Client: My target is a pyridoxamine 5'-phosphate oxidase N-terminal domain-containing protein from Actinomycetota: MAETIIPESHHDLVTSSTVALSTLNDDGTIQTTAVWVLLDDDGVLRTSLAKGRVKYNNLVARPTATLFAIAPDDPFHTLEVRANVDIVDDDPERTFMSRLIATYGRTLESMASQAAEDRVVVSLNPIRVRHT

The starting design is a 71-residue minibinder: SRAADEAELARLQRALVGHVQFHRAVVEIARATAGGDGEDLDDDLREQRELYLAQVEDYRREIGEVRARLS

Backbone model:
């Protein structure tokens, strides 16, 4: 039975965490990179991406992704989220990016080059959640 | 309590090592699975390094706070 809810016991892995995100290339191979994620105030899992990156283009073309996180202090505390993706193709005034990086003590000024890029807000809507 | 602080210190030290190891593994995977030109990958890695270092700073700060309580 597919679970679509991230259990509370594993919210720590998606609250302001660096995770592995996998997207599908045009040729069916997988690109995996690290991203920051935020379990936002409305309970939706989100990330900030720059436009034009391979992972952005992959999600525009094939809006599915898999997220994998592992607790750095416990390799048996893991989370896999398979998700459908919704993209807001802008982040006006970098309002979302600002909220995301503030959880790491960073500001738009301290990350000015990233803030200057065209950025989007990606919502990950779980369709299958697995954990240990 | 002292016992709780000692356990927390040990956990934070394991977490820092695990965070470093996770970052290294994902960087290797990102290189192995790059689907674009090297400039796109370089931009991704630069952004991720900033975020990685932010978490290292957080772990080091927490470790220092626990050590101060134990001293």
């Amino acid at each position: 039975m597919a679970e679509t809810i991230i259990p509370e016991s594993h919210h720590d892995l998606v609250t302001s965490s660096t995770v592995a995100l996998s997207t599908l290339n045009d040729d069916g191979t997988i690109q995996t990179t690290a991203v920051w994620v935020l379990l936002d105030d409305d309970g939706v899992l989100r990330t900030s991406l720059a436009k034009g990156r391979v992972k952005y283009n992959n999600l525009v073309a094939r809006p599915t992704a898999t997220l994998f996180a592992i607790a750095p202090d416990d390799p048996f505390h893991t989370l896999e989220v398979r998700a459908n993706v919704d993209i807001v193709d802008d982040d006006p005034e970098r309002t979302f990016m600002s909220r995301l990086i503030a959880t790491y003590g960073r500001t738009l000024e301290s990350m000015a080059s990233q803030a200057a890029e065209d950025r989007v807000v990606v919502s990950l809507n779980p369709i299958r959640v697995r954990h240990t | 309590s002292r016992a709780a602080d000692e356990a927390e210190l040990a956990r934070l030290q394991r977490a820092l090592v695990g965070h470093v190891q996770f970052h290294r593994a994902v960087v290797e995977i990102a290189r192995a699975t790059a689907g674009g030109d090297g400039e796109d990958l370089d931009d991704d890695l630069r952004e991720q390094r900033e975020l990685y270092l932010a978490q290292v700073e957080d772990y080091r700060r927490e470790i220092g706070e626990v050590r101060a309580r134990l001293s």

How does it sit on the target?

Consultant: Every structure and outcome here comes from computational prediction, with nothing measured in a lab. Two binder helices meet the target. On the first, R11, R14 and A15 cover the target's P72–D73 loop, while F22, V26, I29 and T33 lie against its strands. On the second, D40, D43, D44 and E47 gather around target R53, L51 and A54 rest on target W36, and Q55 and E57 reach target T18 and R106, respectively. Each mutant is compared with the parent, meaning the best design so far.

Client: Binder E47 forms salt bridges with target R53 and R119, touches Q114 and lies near the like-charged E117. Should E47L be considered a downgrade?

Consultant: Yes, a large predicted downgrade. The mutant has no reliable pose, so its contacts are unknown. The salt bridges probably outweigh any repulsion from target E117.

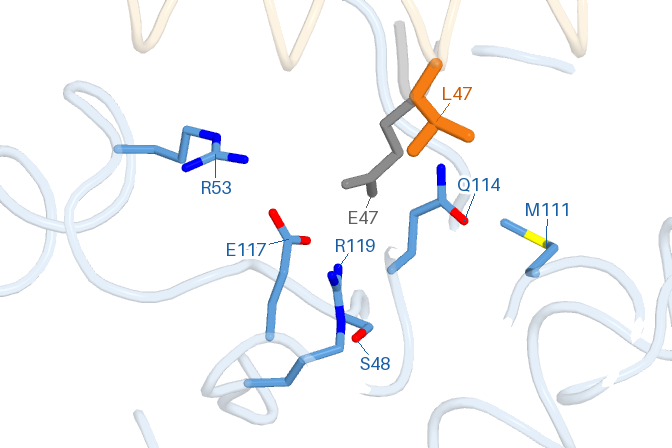
E47L beside target R53, E117 and R119, with the old side chain gray, the new one orange and target residues blue. The close-ups each come from a single predicted structure, whose polar contacts are dashed; the text goes by what most predictions agree on, which may be fewer bonds.

Client: Binder A34, in the loop between the helices, has no stable target contact. Quick check on A34H: gain, loss, or wash?

Consultant: A predicted gain, making this the parent. H34 hydrogen-bonds to target Q31 and rests against V54, and binder T33 adds a backbone hydrogen bond to target N25. The larger side chain seems to span a gap that alanine cannot.

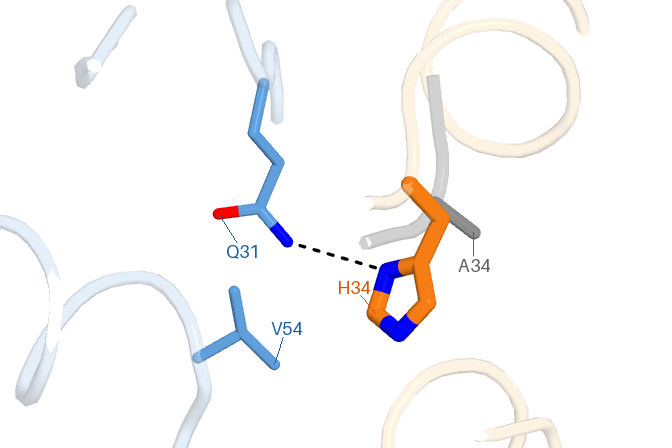
A34H with target Q31 and V54.

Client: H34S puts serine in place of that histidine at target Q31 and V54. Describe the predicted binding consequence.

Consultant: Decline. Serine finds no lasting contact, and the neighboring bond to target N25 disappears. It is probably too short, even though it can form hydrogen bonds.

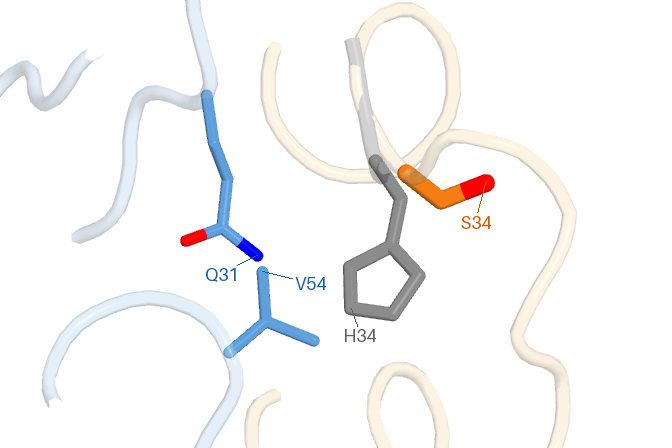
H34S with target Q31 and V54.

Client: What happens to binding if we go with H34Y, offering those same target residues a different ring?

Consultant: It is predicted to be roughly unchanged, so histidine stays. Tyrosine keeps the contact with target V54 without bonding to Q31. This suggests that a ring against V54 matters more than the hydrogen bond.

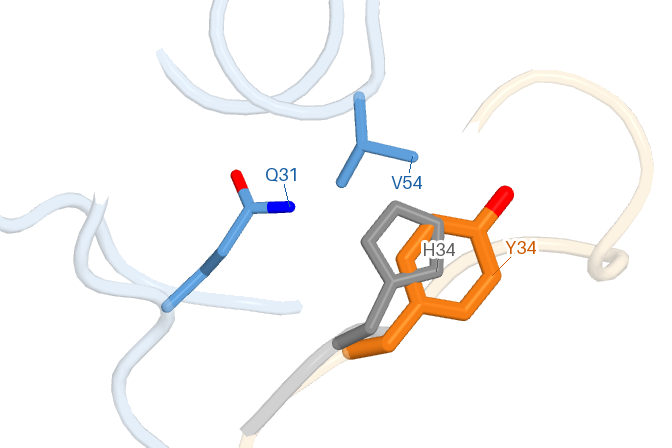
H34Y with target Q31 and V54.

Client: V26, on the binder's first helix, sits against target T33 and A34. Is V26Y a stronger binder than the parent, or a weaker one?

Consultant: A far weaker one, by prediction. Tyrosine touches the same residues, but binder F22 loses target T18, V19 and A20. The extra bulk probably pries the neighboring helical turn off the surface.

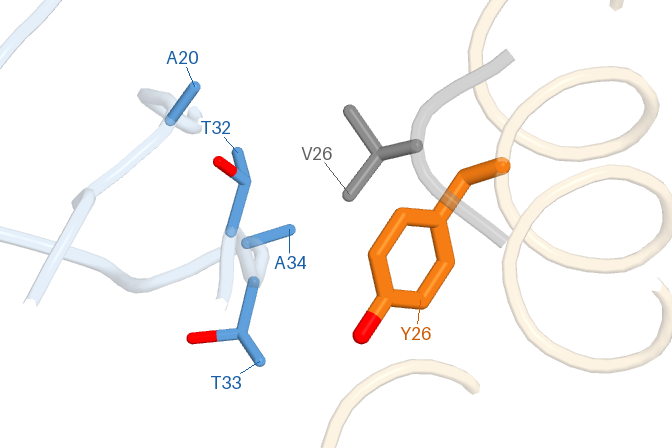
V26Y with target A20, T32, T33 and A34.

Client: Earlier on that helix, A15 nestles against target P72 and D73. Could you tell me how binding shifts, if at all, with A15N?

Consultant: Predicted binding shifts sharply downward. Asparagine only grazes those residues, and binder R11 loses its hold on target D73. The space looks too tight for a larger, polar group.

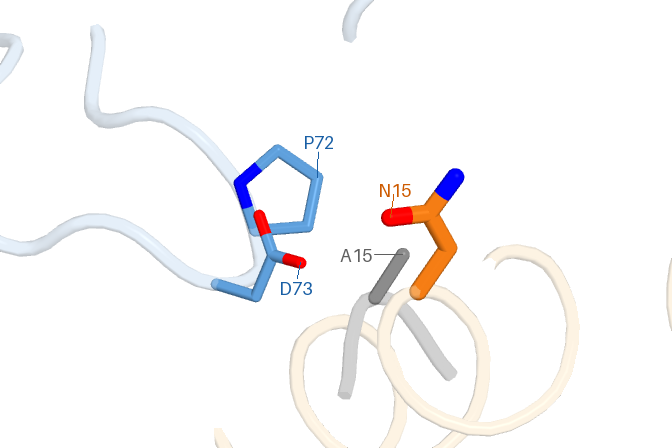
A15N with target P72 and D73.

Client: A15V replaces the same alanine with a branched, nonpolar residue. Should that count as a downgrade?

Consultant: Yes, a predicted downgrade, though a milder one. Valine still meets target P72 and D73, but binder R11 and R14 stop packing against D73. Even modest bulk may hold the helix away from this loop.

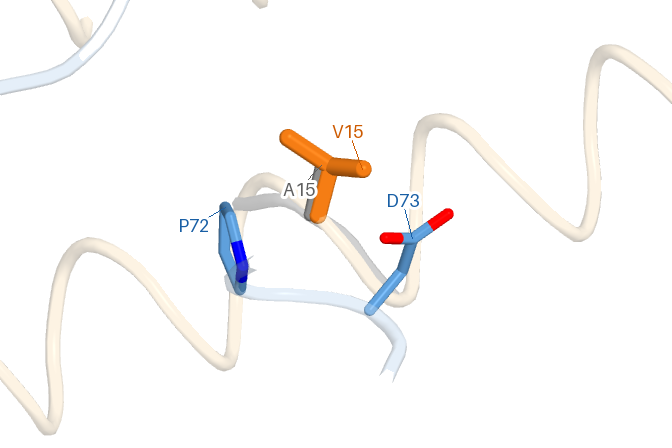
A15V with target P72 and D73.

Client: Q55, on the binder's second helix, hydrogen-bonds to the backbone of target S16 and T18 and the side chains of T18 and W36. Is Q55Y a gain, loss, or wash?

Consultant: A large computed loss. Tyrosine bonds to the backbone of target S16, S17 and T18 and reaches Y104, but gives up the side-chain bonds. Binder F22 also loses target A20, so fitting the ring may disturb packing elsewhere.

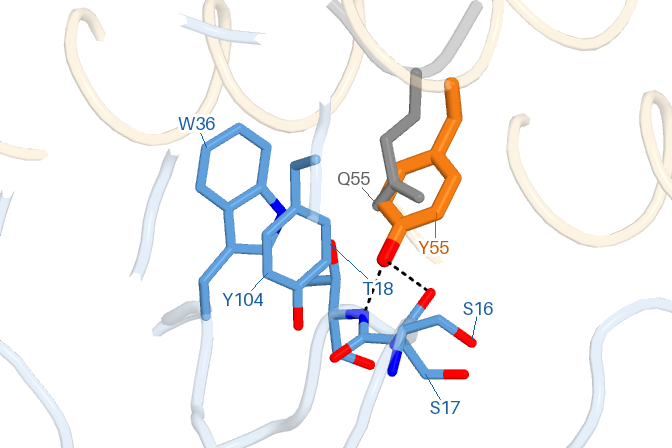
Q55Y with target S16, S17, T18, W36 and Y104.

Client: G35, in the binder's loop, just brushes target N25. What is the predicted effect of G35K?

Consultant: None. Lysine lies against target N25 and forms a salt bridge with D27, while binder T33 loses its bond to N25 and binder D40 its packing against target V54. These changes may cancel, and glycine stays.

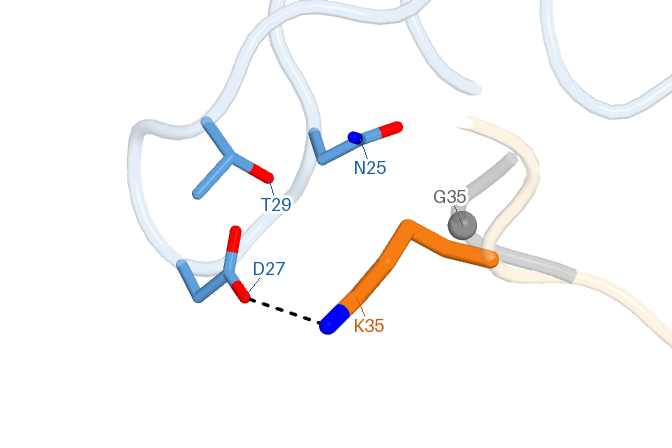
G35K with target N25, D27 and T29.

Client: Back to binder A15, against target P72 and D73. What happens with A15Y?

Consultant: Modelled binding gets much weaker. Tyrosine touches both residues, but binder R11 and R14 lose target D73. Asparagine, valine and tyrosine differ chemically and all fare worse, which points to size.

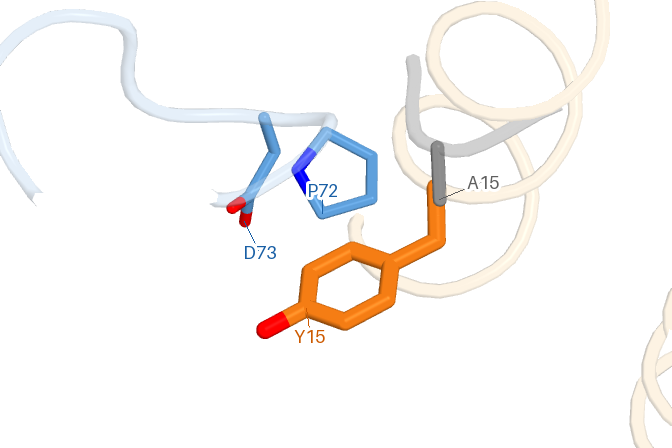
A15Y with target P72 and D73.

Client: R11, on the binder's first helix, lies against target D73 and forms a salt bridge with it. Which better describes R11L, stronger or weaker?

Consultant: Much weaker, as predicted. Leucine still touches D73 but cannot pair with its charge, and the distant bond from binder H34 to target Q31 goes too. The replacement may alter how the whole binder sits.

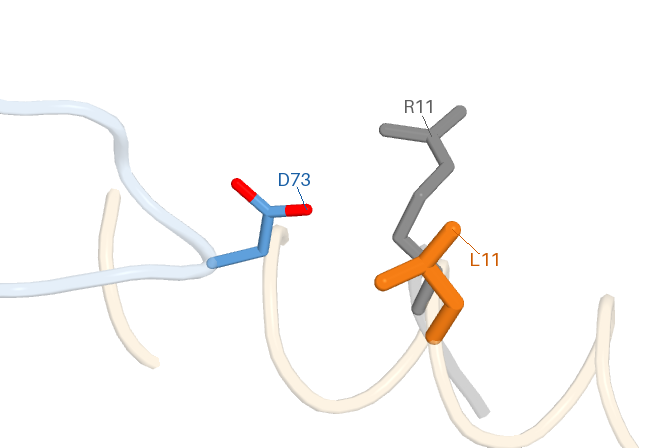
R11L with target D73.

Client: How does binding shift, if at all, when R11Y trades that salt-bridging arginine for an aromatic residue?

Consultant: It shifts far downward in the prediction. Tyrosine touches target D73 without a salt bridge, and binder E50 loses its packing against target M111 and Q114. Again, the disturbance seems to spread.

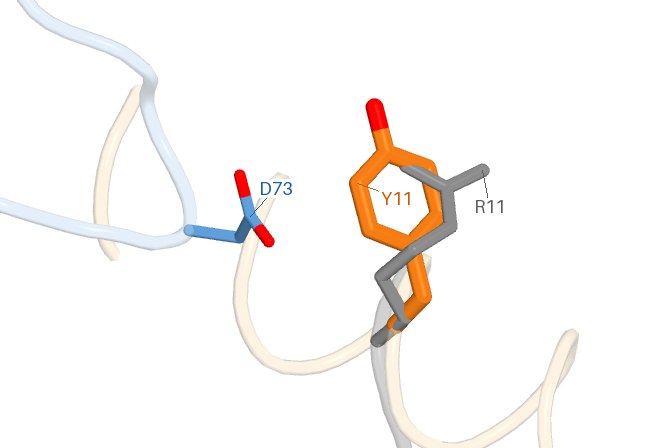
R11Y with target D73.

Client: I29, late in the binder's first helix, rests on target T32. Is I29N a downgrade from the parent?

Consultant: Yes, a predicted downgrade. Asparagine hardly reaches T32, and binder T33 loses its hydrogen bond to that residue's backbone. Isoleucine's nonpolar packing probably holds this end of the helix against the strand.

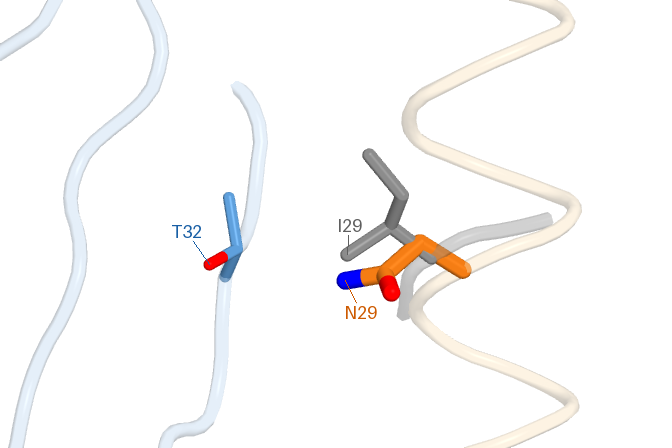
I29N with target T32.

Client: D43, on the binder's second helix, only skims target R53 in this parent. Quick check on D43Q: gain, loss, or wash?

Consultant: A computed gain, so the parent now carries A34H and D43Q. Glutamine hydrogen-bonds to target R53, and binder D40 gains a salt bridge and a backbone hydrogen bond with that arginine. Reach may matter more here than another negative charge.

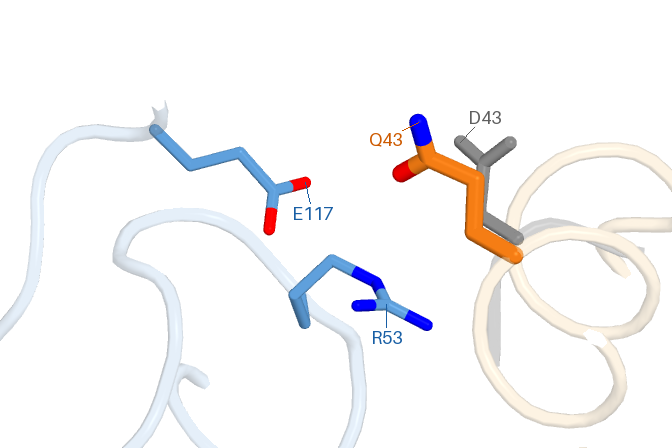
D43Q with target R53 and E117.

Client: Binder Q55 now hydrogen-bonds to target S16 and T18. Give me a verdict on the predicted consequence of Q55F.

Consultant: Decline. Phenylalanine lies against target S16, S17 and Y104 but makes no hydrogen bonds. Together with tyrosine, it suggests that this site prefers a slim, polar amide to a ring.

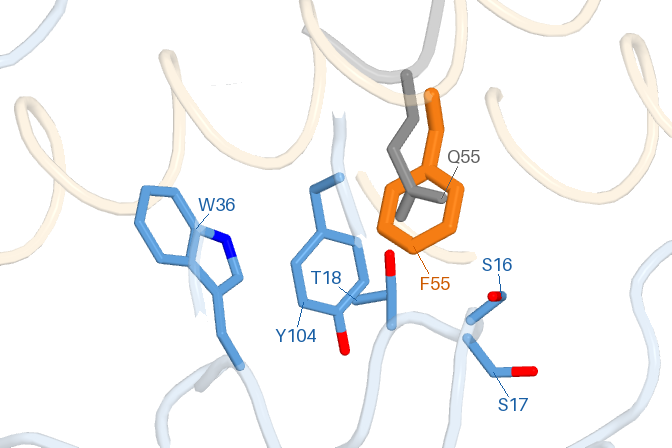
Q55F with target S16, S17, T18, W36 and Y104.

Client: Q48, on the binder's second helix, lies against target T33 and A34. What happens if we go with Q48M?

Consultant: Predicted binding improves, and Q48M joins the parent. Methionine touches the same residues, so the contacts alone don't explain it. Glutamine's starting hydrogen bond to the backbone of target A34 is already absent, and a flexible, nonpolar chain may be easier to bury than an unpaired amide.

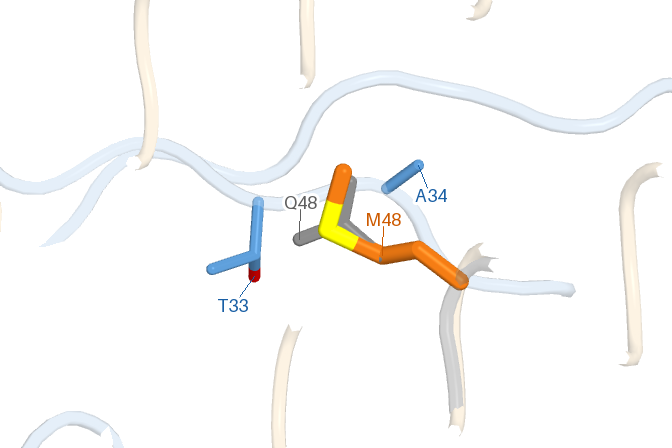
Q48M with target T33 and A34.

Client: Binder R11 still has its salt bridge with target D73. Is R11V stronger or weaker than this parent?

Consultant: Neither; it is expected to bind equivalently, and arginine stays. Valine touches D73 without the bridge, while binder E47 gains one with target R119. The bridge to D73 thus appears dispensable here. Why valine is tolerated when leucine and tyrosine are not is unclear, since both shape and parent differ.

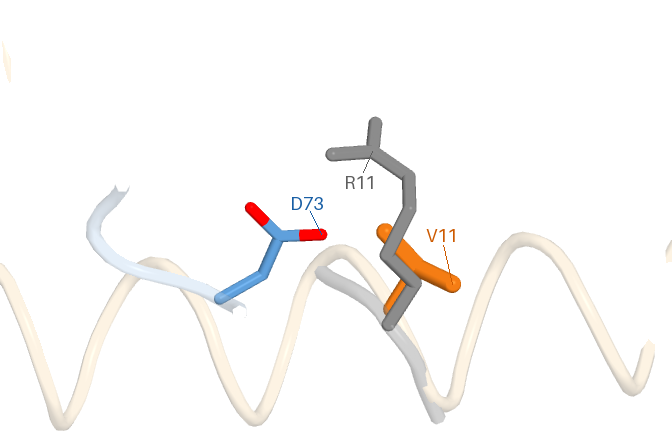
R11V with target D73.

Client: G36, in the binder's loop, has only a glancing contact with target V54. Could you tell me how binding shifts with G36S?

Consultant: Predicted binding doesn't really shift, so glycine stays. Serine finds no stable partner, and binder T33 loses its packing against target Q31, apparently at little cost.

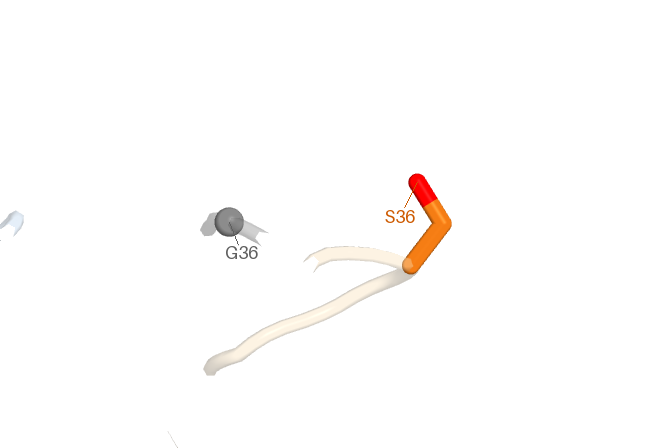
G36S, with the old binder overlaid on the new pose and no target residue near enough to draw.

Client: E57, on the binder's second helix, forms a salt bridge with target R106. Should E57D be considered a downgrade?

Consultant: No, essentially a lateral move in the prediction, and glutamate stays. The shorter aspartate scarcely reaches R106, while binder E47 gains a bridge with target R119. Either that compensates or the original bridge contributes little.

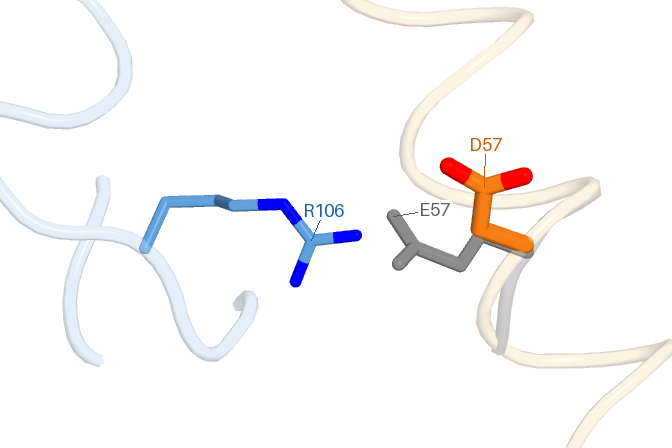
E57D with target R106.

Client: Which design comes out best overall?

Consultant: The one carrying A34H, D43Q and Q48M, which has a confidently modelled interface and is predicted to bind far better than the start: SRAADEAELARLQRALVGHVQFHRAVVEIARATHGGDGEDLDQDLREMRELYLAQVEDYRREIGEVRARLS

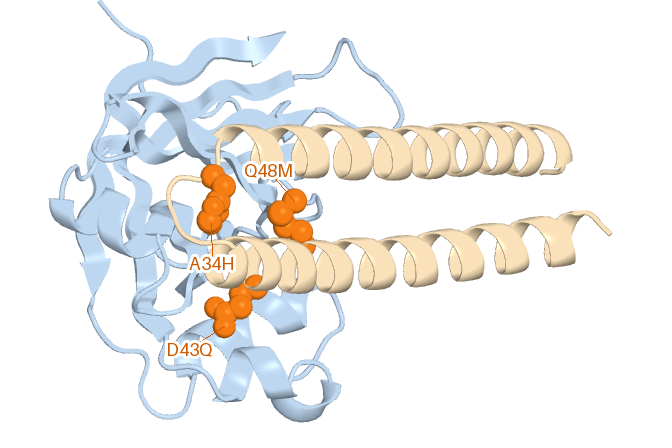
The final complex, with the target pale blue, the binder pale orange and the side chains of H34, Q43 and M48 as orange spheres.

Client: What does this target want from a binder?

Consultant: The predictions favor closely fitted, nonpolar packing on the target's strands, from binder V26, I29 and M48. Binder F22 and L51 also pack there or nearby, though no mutant tests them. Binder position 15 does best as a small alanine against target P72 and D73, while position 34 benefits from a ring that reaches target V54.

Around target R53, they favor an acid at binder position 47 and glutamine at 43, alongside binder D40 and D44. Glutamine also suits binder position 55, where it bonds to target S16 and T18. Arginine is a sound choice at binder position 11, though valine matches it in the best design.

They disfavor added bulk at binder positions 15 and 26, leucine or tyrosine at 11, asparagine at 29, small residues at 34, leucine at 47 and aromatic rings at 55. The replacements at 35, 36 and 57 make little predicted difference, even where a salt bridge comes or goes, so each contact is best judged together with its effect on the rest of the interface.